# Designing a minibinder for a Streptomyces lipoyl domain-containing protein

The target is a lipoyl domain-containing protein from Streptomyces pristinaespiralis.

Target sequence: MAQTTVVTAARPGWVEDGQWDEFQLFVHLSVGAGDRVWKNQPLFDLETVKVRFEVPSPVEGKVLGVYVDDGARVGPNAPIMKIAF

Starting minibinder: MIIATKRARDDEGNEVTLELIRSRSYPGSYFLRVRVTDEDGNSSAVGFLVDASDDTVEDDYDDLLEQARETAEEVGVDLPRIDPYEEFRLHPAQ

Computed backbone of the complex, before any changes:
């Protein structure tokens, strides 16, 4: 039975803890359901009004599903996709 | 959408790619994304708001990088020192 993990719109380490909850985030997908991904492969970008950063895969695996459409607005820590590994 | 790129290096010798991105979510906004690739092939990238257009050319990159550093300082992110003399490429608008 495969292991799974959910990749979220998590706060990057350089953003202060209290500031993340104030961000309006847009998601720009780089991969989709069915794609194989390597560890640290860019999965999606999170975009604010002033900053855009990549979220990398924590594992080598296969994208089982994506919870949001490309370009969707999401809240802080929203689930974005699930990866089997 | 990436509309232009320029390759560079930081002061530690890592490959740096400067990617100019037109935002689809914030109309009229552009980001200069600084991608750093280490010697193991691992990369990370952070983009910063800049004042740019679809007509950006190589001569604009020094100003764009300065703007990106100003935005990075505002949000508390340190950028590496970047040697700007590498290949410049335009990507067609989408």
């Amino acid at each position: 039975m495969a292991q799974t993990t959910v990749v979220t719109a998590a706060r990057p380490g350089w953003v202060e803890d209290g500031q993340w909850d104030e961000f309006q985030l847009f998601v720009h997908l780089s991969v989709g359901a069915g794609d194989r991904v390597w560890k640290n492969q860019p999965l999606f970008d999170l975009e604010t009004v002033k900053v855009r950063f990549e979220v990398p895969s924590p594992v080598e695996g296969k994208v089982l599903g994506v919870y949001v459409d490309d370009g969707a607005r999401v809240g802080p820590n929203a689930p974005i996709m699930k990866i089997a590994f | 959408m990436i509309i232009a790129t320029k390759r560079a290096r930081d002061d530690e010798g890592n490959e740096v790619t400067l990617e100019l991105i037109r935002s689809r979510s914030y109309p009229g906004s552009y980001f200069l994304r600084v991608r750093v690739t280490d010697e193991d092939g691992n990369s990370s990238a952070v983009g910063f708001l800049v004042d740019a257009s679809d007509d950006t050319v190589e001569d604009d990159y020094d100003d764009l990088l300065e703007q990106a550093r100003e935005t990075a300082e505002e949000v508390g992110v340190d950028l590496p020192r970047i040697d700007p003399y590498e290949e410049f490429r335009l990507h067609p608008a989408q």

Every structure and outcome here is computed by a prediction model, not measured, and real binding may differ.

## R35N/A45K

Binder R35, on strand 3, forms a salt bridge with target E54, while A45 on strand 4 packs against that glutamate and hydrogen-bonds to its backbone. Does R35N/A45K improve binding?

Prediction: No, binding is neither better nor worse. N35 loses the bridge, and K45 keeps alanine's contacts. The bridge may be dispensable, or the lysine's charge may compensate. The starting design remains the parent, on which the next variant is built.

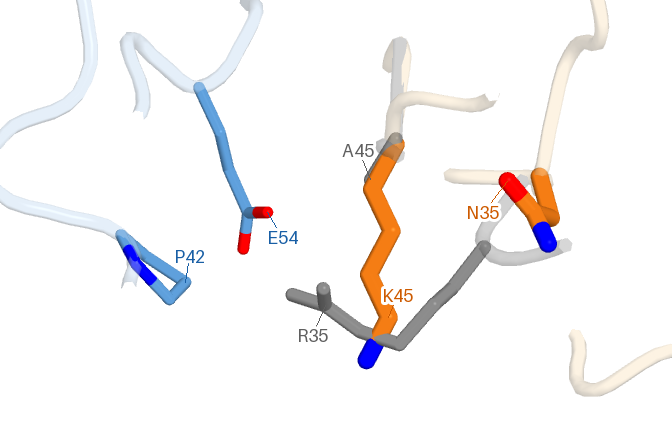
A45K and R35N near target P42 and E54, with old side chains gray, new ones orange and target residues blue. The close-ups each come from a single predicted structure, whose polar contacts are dashed; some don't hold up in repeat predictions, and the text doesn't count them.

## V46I/Q67E

Binder V46, on strand 4, rests against target F53; Q67 in helix 1 has no steady target contact. Say we engineer in V46I/Q67E. Gain, loss, or no real change?

Prediction: Gain. I46 reaches target W14 and V51 as well as F53, while E67 stays clear of the interface. Isoleucine plausibly fills this hydrophobic patch better, though the mutations are not tested separately. Both carry forward into the new parent.

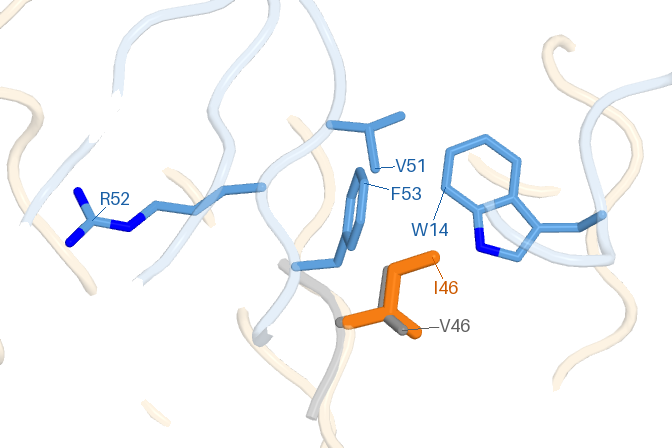
V46I beside target W14, V51, R52 and F53.

## R35N/F48E

Binder R35 pairs with target E54, and F48 on strand 4 only grazes target K50 and V51. Can R35N/F48E be regarded as beneficial?

Prediction: No, it is strongly detrimental. No reliable bound arrangement emerges. Since R35N was tolerated earlier, suspicion falls on F48E, which may put a charge where the binder needs hydrophobic support for its strand.

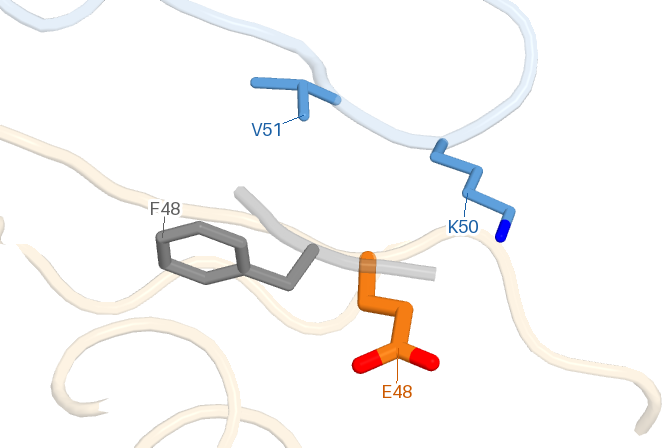
F48E laid onto the parent's pose, near target K50 and V51.

## F31Q/I46V

On strand 3, binder F31 lies across target E47 and V49 through R52, while I46 contacts target W14, V51 and F53. Is F31Q/I46V affinity-enhancing, affinity-reducing, or neutral?

Prediction: Neutral. Q31 merely brushes target R52, and V46 keeps W14 and F53. The binder shifts, losing polar contacts from its S23 and R24 while its V36 and S44 meet target W14. That alternative seating may offset the lost packing.

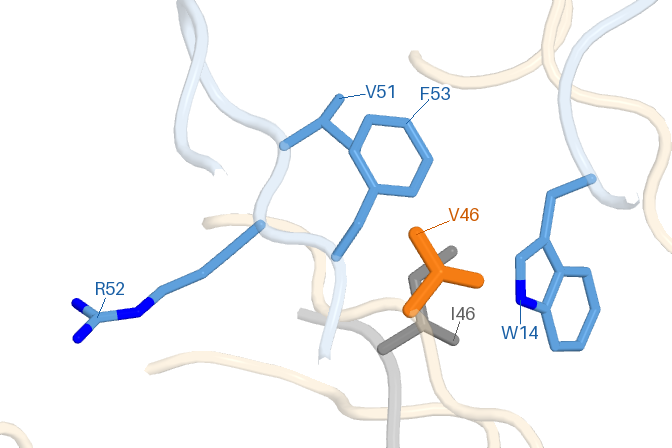
I46V beside target W14, V51, R52 and F53.

## A45L/E74L

Binder A45 sits against target E54, and E74 in helix 1 packs and forms a salt bridge with target K50. Does A45L/E74L raise binding?

Prediction: It doesn't; it lowers it sharply. L45 retains alanine's contacts, but L74 has no steady partner. Losing the countercharge for K50 is a likely cost, although leucine beside the charged E54 could also contribute.

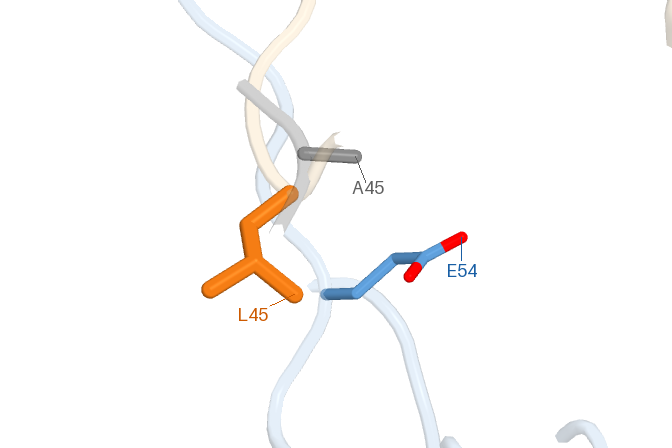
A45L beside target E54.

## V34I/G47A

Binder V34, on strand 3, has no steady target contact. G47 on strand 4 hydrogen-bonds backbone to backbone with target R52. Is V34I/G47A an improvement?

Prediction: No, a regression. I34 stays off the target, and A47 adds packing against R52. However, binder R33 and A45 lose their polar links to target E54, and I46 leaves target F53. The added bulk may loosen this end of the strand pairing.

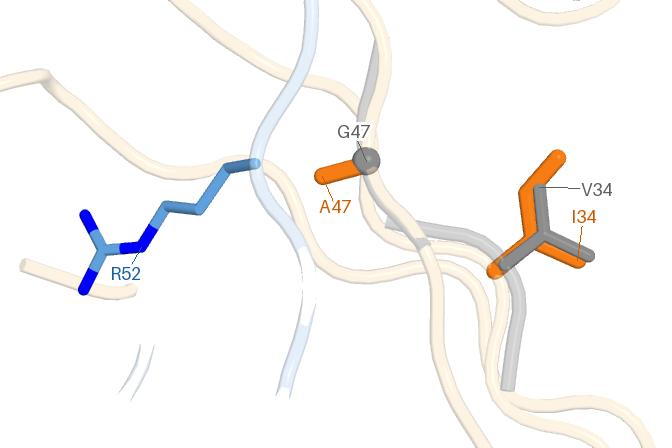
G47A and V34I, with target R52.

## Y26F/G47A

Binder Y26, in a loop, nestles against target F26, E47, T48 and V49, while G47 bonds to the backbone of target R52. With Y26F/G47A, do we expect gain, loss, or no real change?

Prediction: No real change. The new phenylalanine keeps tyrosine's packing, suggesting the hydroxyl adds little. A47 again packs on R52 while binder A45 and I46 lose target E54 and F53, so those losses need not bring a net penalty.

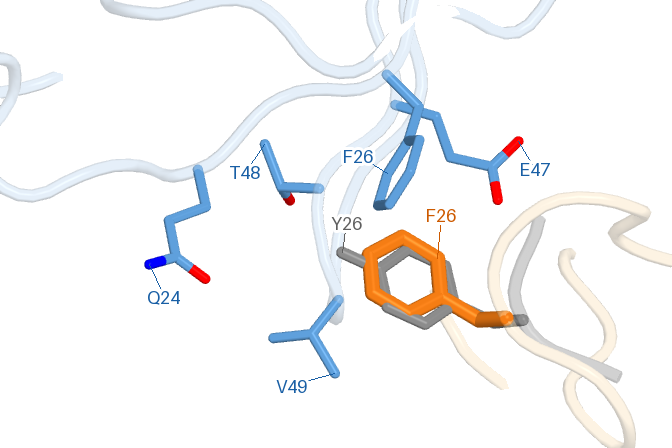
Y26F among target Q24, F26, E47, T48 and V49.

## R35N/L49S

Binder R35 bridges to target E54. L49, on strand 4, packs against target K50 and bonds to its backbone. Does R35N/L49S benefit engagement of the target?

Prediction: No, it is highly detrimental. S49 still contacts K50, but N35 has no partner, binder A45 leaves E54, and binder F31 loses target V49. Given R35N's earlier tolerance, serine is the likelier problem, perhaps being too small to support the surrounding packing.

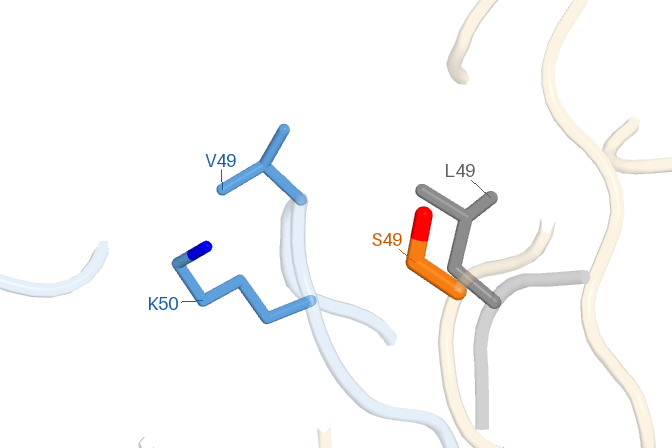
L49S beside target V49 and K50.

## S25R/R33N

Binder loop residue S25 touches target F26 and hydrogen-bonds to H28. R33 on strand 3 forms salt bridges with target D45 and E54, despite the like charge of target R52 nearby. How should we classify S25R/R33N?

Prediction: Affinity-reducing. R25 packs on F26 and H28 without the hydrogen bond, and N33 hardly reaches E54. Binder R24 also loses its hydrogen bond to H28. Any relief from repulsion by R52 seems outweighed by the missing polar contacts.

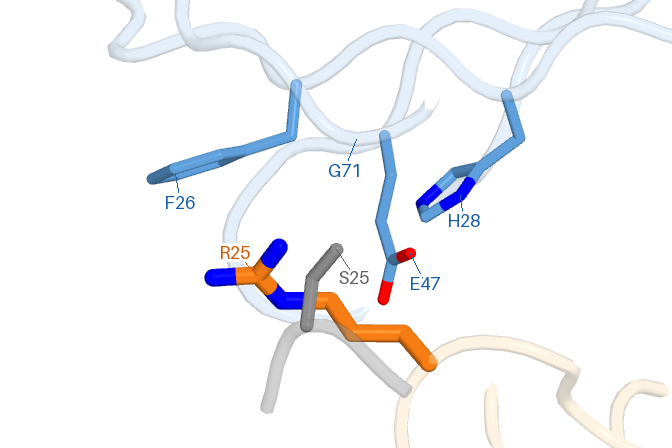
S25R near target F26, H28, E47 and G71.

## F31W/R35T

Binder F31 covers target E47 and V49 through R52, and R35 pairs with target E54. Does F31W/R35T strengthen binding?

Prediction: It doesn't; it weakens it. W31 loses V49, and T35 has no steady contact. Binder S23 and R24 also lose polar links to target E47, H28 and D70, despite new contacts at target W14. The larger ring may displace the neighboring loop.

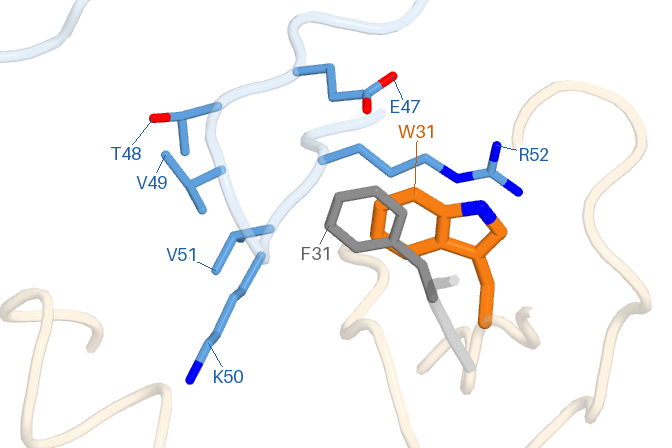
F31W against target E47, T48, V49, K50, V51 and R52.

## R33F/R35D

Binder R33 and R35 both form salt bridges with target E54, and R33 also pairs with target D45. Does R33F/R35D represent an improvement?

Prediction: No, a large regression. F33 packs against target R52 and E54 but offers no charge, and D35 puts a negative charge beside E54. Replacing attraction with repulsion at this acidic patch probably explains the drop.

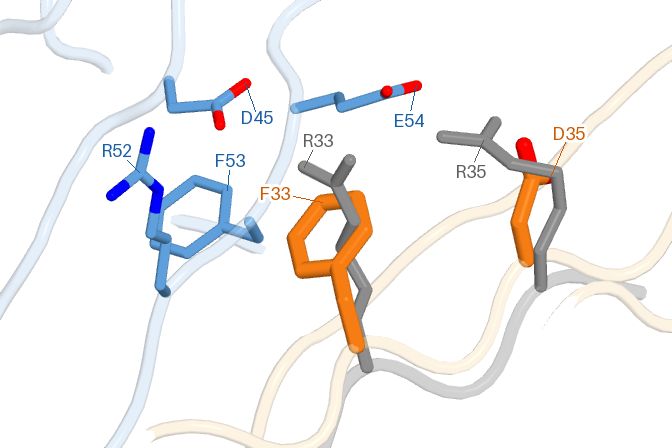
R33F and R35D facing target D45, R52, F53 and E54.

## A45Y/E74D

Binder A45 pairs with the backbone of target E54, while E74 both packs and forms a salt bridge with target K50. Suppose we introduce A45Y/E74D. Gain, loss, or no real change?

Prediction: Loss. Y45 only skims target R52, F53 and E54, without the backbone bond. The shorter D74 keeps the salt bridge but not the packing. Tyrosine may be awkward at this strand edge, though either mutation could be responsible.

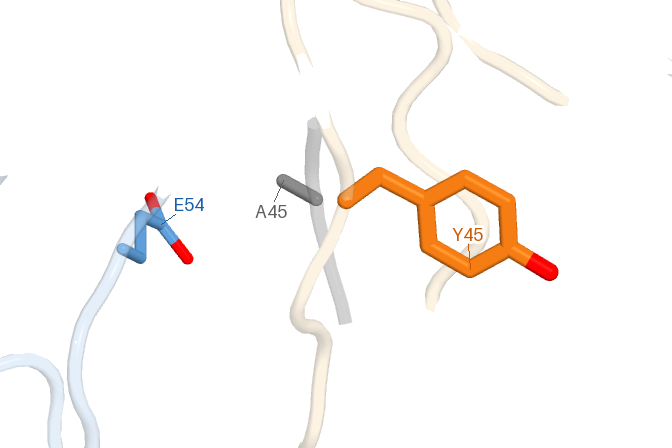
A45Y beside target E54.

## Y26H/R89K

Binder Y26 packs against target F26, E47, T48 and V49; R89 on strand 6 has no steady target contact. Is Y26H/R89K beneficial?

Prediction: Yes, it is beneficial. H26 preserves the packing and adds a hydrogen bond to E47, and binder V75 gains contact with target K50. K89 stays off the interface. Histidine's combination of a flat ring and a hydrogen-bond donor is the likely, though not isolated, cause. Both mutations join the parent.

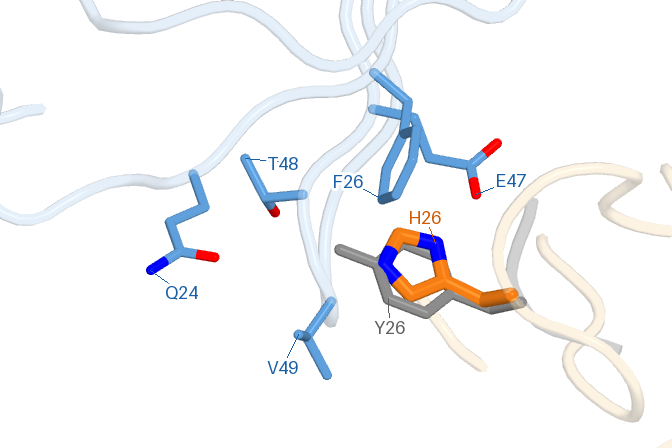
Y26H among target Q24, F26, E47, T48 and V49.

## H26F/L49R

Binder H26 packs into its site and hydrogen-bonds to target E47, while L49 lies against target K50. Does H26F/L49R enhance affinity, reduce it, or leave it unchanged?

Prediction: Affinity-reducing. Phenylalanine keeps the packing but cannot make the hydrogen bond. R49 retains leucine's contacts, while binder F31 loses target V49. The missing bond is a plausible cost, with arginine's share unresolved.

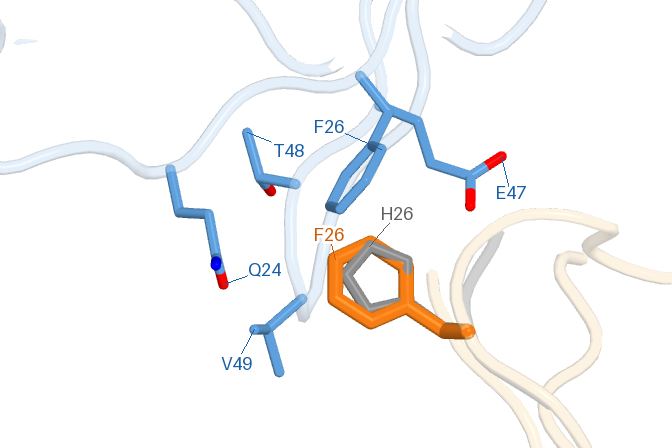
H26F among target Q24, F26, E47, T48 and V49.

## G47A/D62E

Binder G47 bonds to the backbone of target R52, and D62 in helix 1 has no steady target contact. Does G47A/D62E raise binding?

Prediction: It doesn't; it lowers it greatly. A47 keeps the backbone bond and E62 stays off the target, but the binder shifts, gaining contacts at target W14 while its S23 and R24 lose target E47 and H28. G47A was tolerated alongside Y26F, so the methyl group alone does not explain this drop.

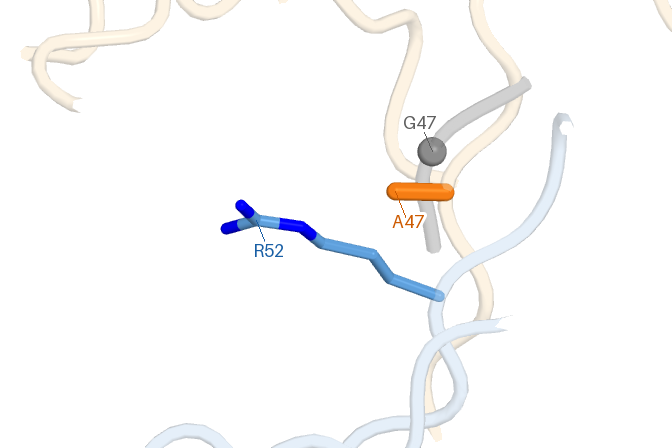
G47A beside target R52.

## H26F/V77P

Binder H26 hydrogen-bonds to target E47 and packs around it, and loop residue V77 touches target W14. Does H26F/V77P improve on the parent?

Prediction: No, a regression. P77 still touches W14, and the only contact lost is histidine's hydrogen bond. Seeing H26F fare worse with a different partner supports that bond's value, though proline could also strain its loop.

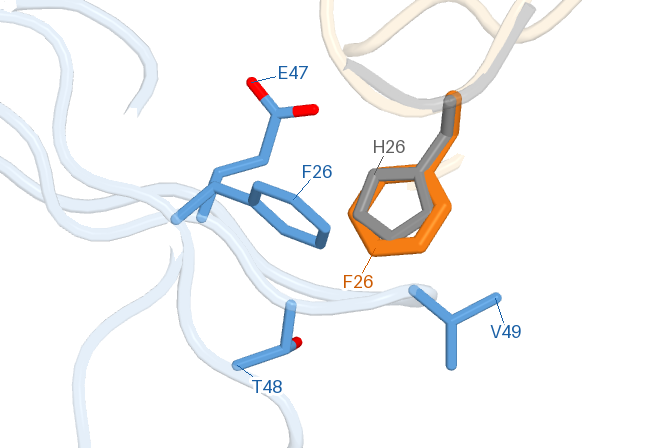
H26F against target F26, E47, T48 and V49.

## G47A/L49R

Binder G47 and L49 pair with the backbone of target R52 and K50, respectively, and L49 also packs on K50. Say we build G47A/L49R. Gain, loss, or no real change?

Prediction: No real change. These contacts survive and A47 adds packing on R52, although binder A45 leaves target E54 and F31 leaves target V49. Arginine's long aliphatic stem may stand in for leucine, which points further toward H26F as the cost in H26F/L49R.

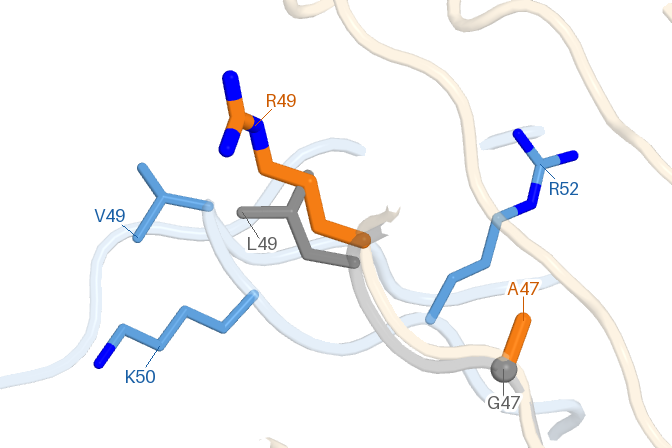
G47A and L49R beside target V49, K50 and R52.

## G47V/V75E

Binder G47 pairs with target R52, and V75 in helix 1 packs against target K50 and V51. Can G47V/V75E be considered beneficial?

Prediction: No, it is severely detrimental. V47 keeps the backbone bond, and E75 retains the packing and hydrogen-bonds to target T48. Yet the binder moves, and its S23 and R24 lose target E47 and H28. A branched side chain at 47 or a charge beside hydrophobic V51 could be the cause.

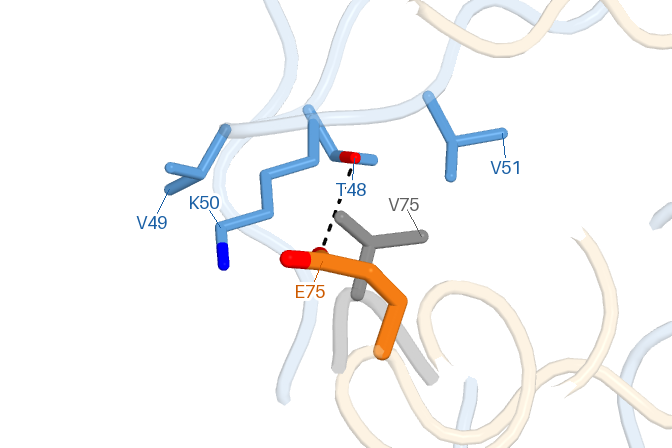
V75E near target T48, V49, K50 and V51, with the parent laid onto the variant's pose.

## F31W/L49Y

Binder F31 spans target E47 and V49 through R52, while L49 packs on target K50. Is F31W/L49Y enhancing, reducing, or neutral for affinity?

Prediction: Strongly affinity-reducing. W31 again loses V49, and Y49 keeps the backbone bond to K50 but not the packing. Binder S23 and R24 lose their hydrogen bonds, as with F31W/R35T, suggesting that larger rings crowd this region.

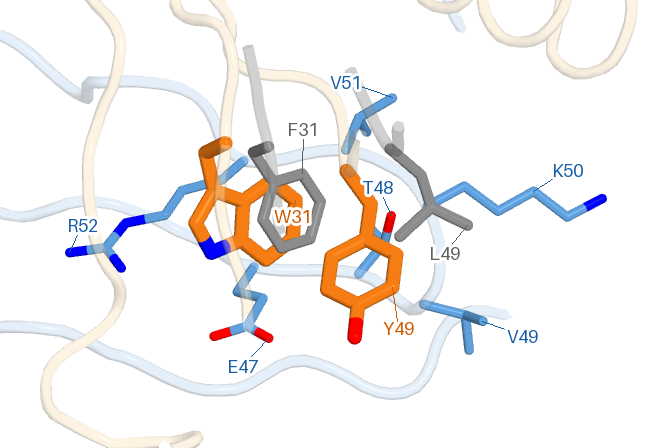
F31W and L49Y facing target E47, T48, V49, K50, V51 and R52.

## What this target wants from a binder

The best design carries Y26H/V46I/Q67E/R89K. It is predicted to bind far better than the start, with a confidently modelled interface.

Final sequence: MIIATKRARDDEGNEVTLELIRSRSHPGSYFLRVRVTDEDGNSSAIGFLVDASDDTVEDDYDDLLEEARETAEEVGVDLPRIDPYEEFKLHPAQ

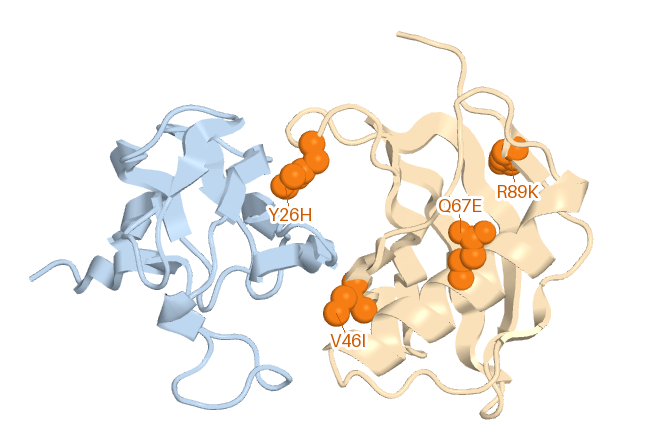
The final complex, with the target pale blue, the binder pale orange and side chains that differ from the start as orange spheres.

The predictions favor an interface built on backbone pairing, with binder A45, G47 and L49 running along target E54, R52 and K50. Glycine is the safest choice at 47, where alanine gives mixed results and never a gain. Position 45 suits alanine or lysine, and 49 suits leucine or sometimes arginine. Hydrophobic binder residues I46, V75 and V77 cover the target's W14, V51 and F53 patch, with F48 probably supporting the strand.

In the binder's loop, the predictions favor histidine at 26, which both packs and hydrogen-bonds to target E47, alongside S23, R24 and S25 reaching target E47, H28 and D70. Phenylalanine fits at 31, although a glutamine variant holds level in a shifted pose. Charges should complement the target: binder R33 facing D45 and E54, and binder E74 facing K50. R35 appears more negotiable.

Modelled binding falls in variants with larger rings at binder positions 31, 45 or 49, leucine at 45, valine at 47, serine at 49, acids at 35, 48 or 75, or no charge at 33 or 74. Because every mutation comes with a partner, these are choices to avoid on inference rather than isolated effects.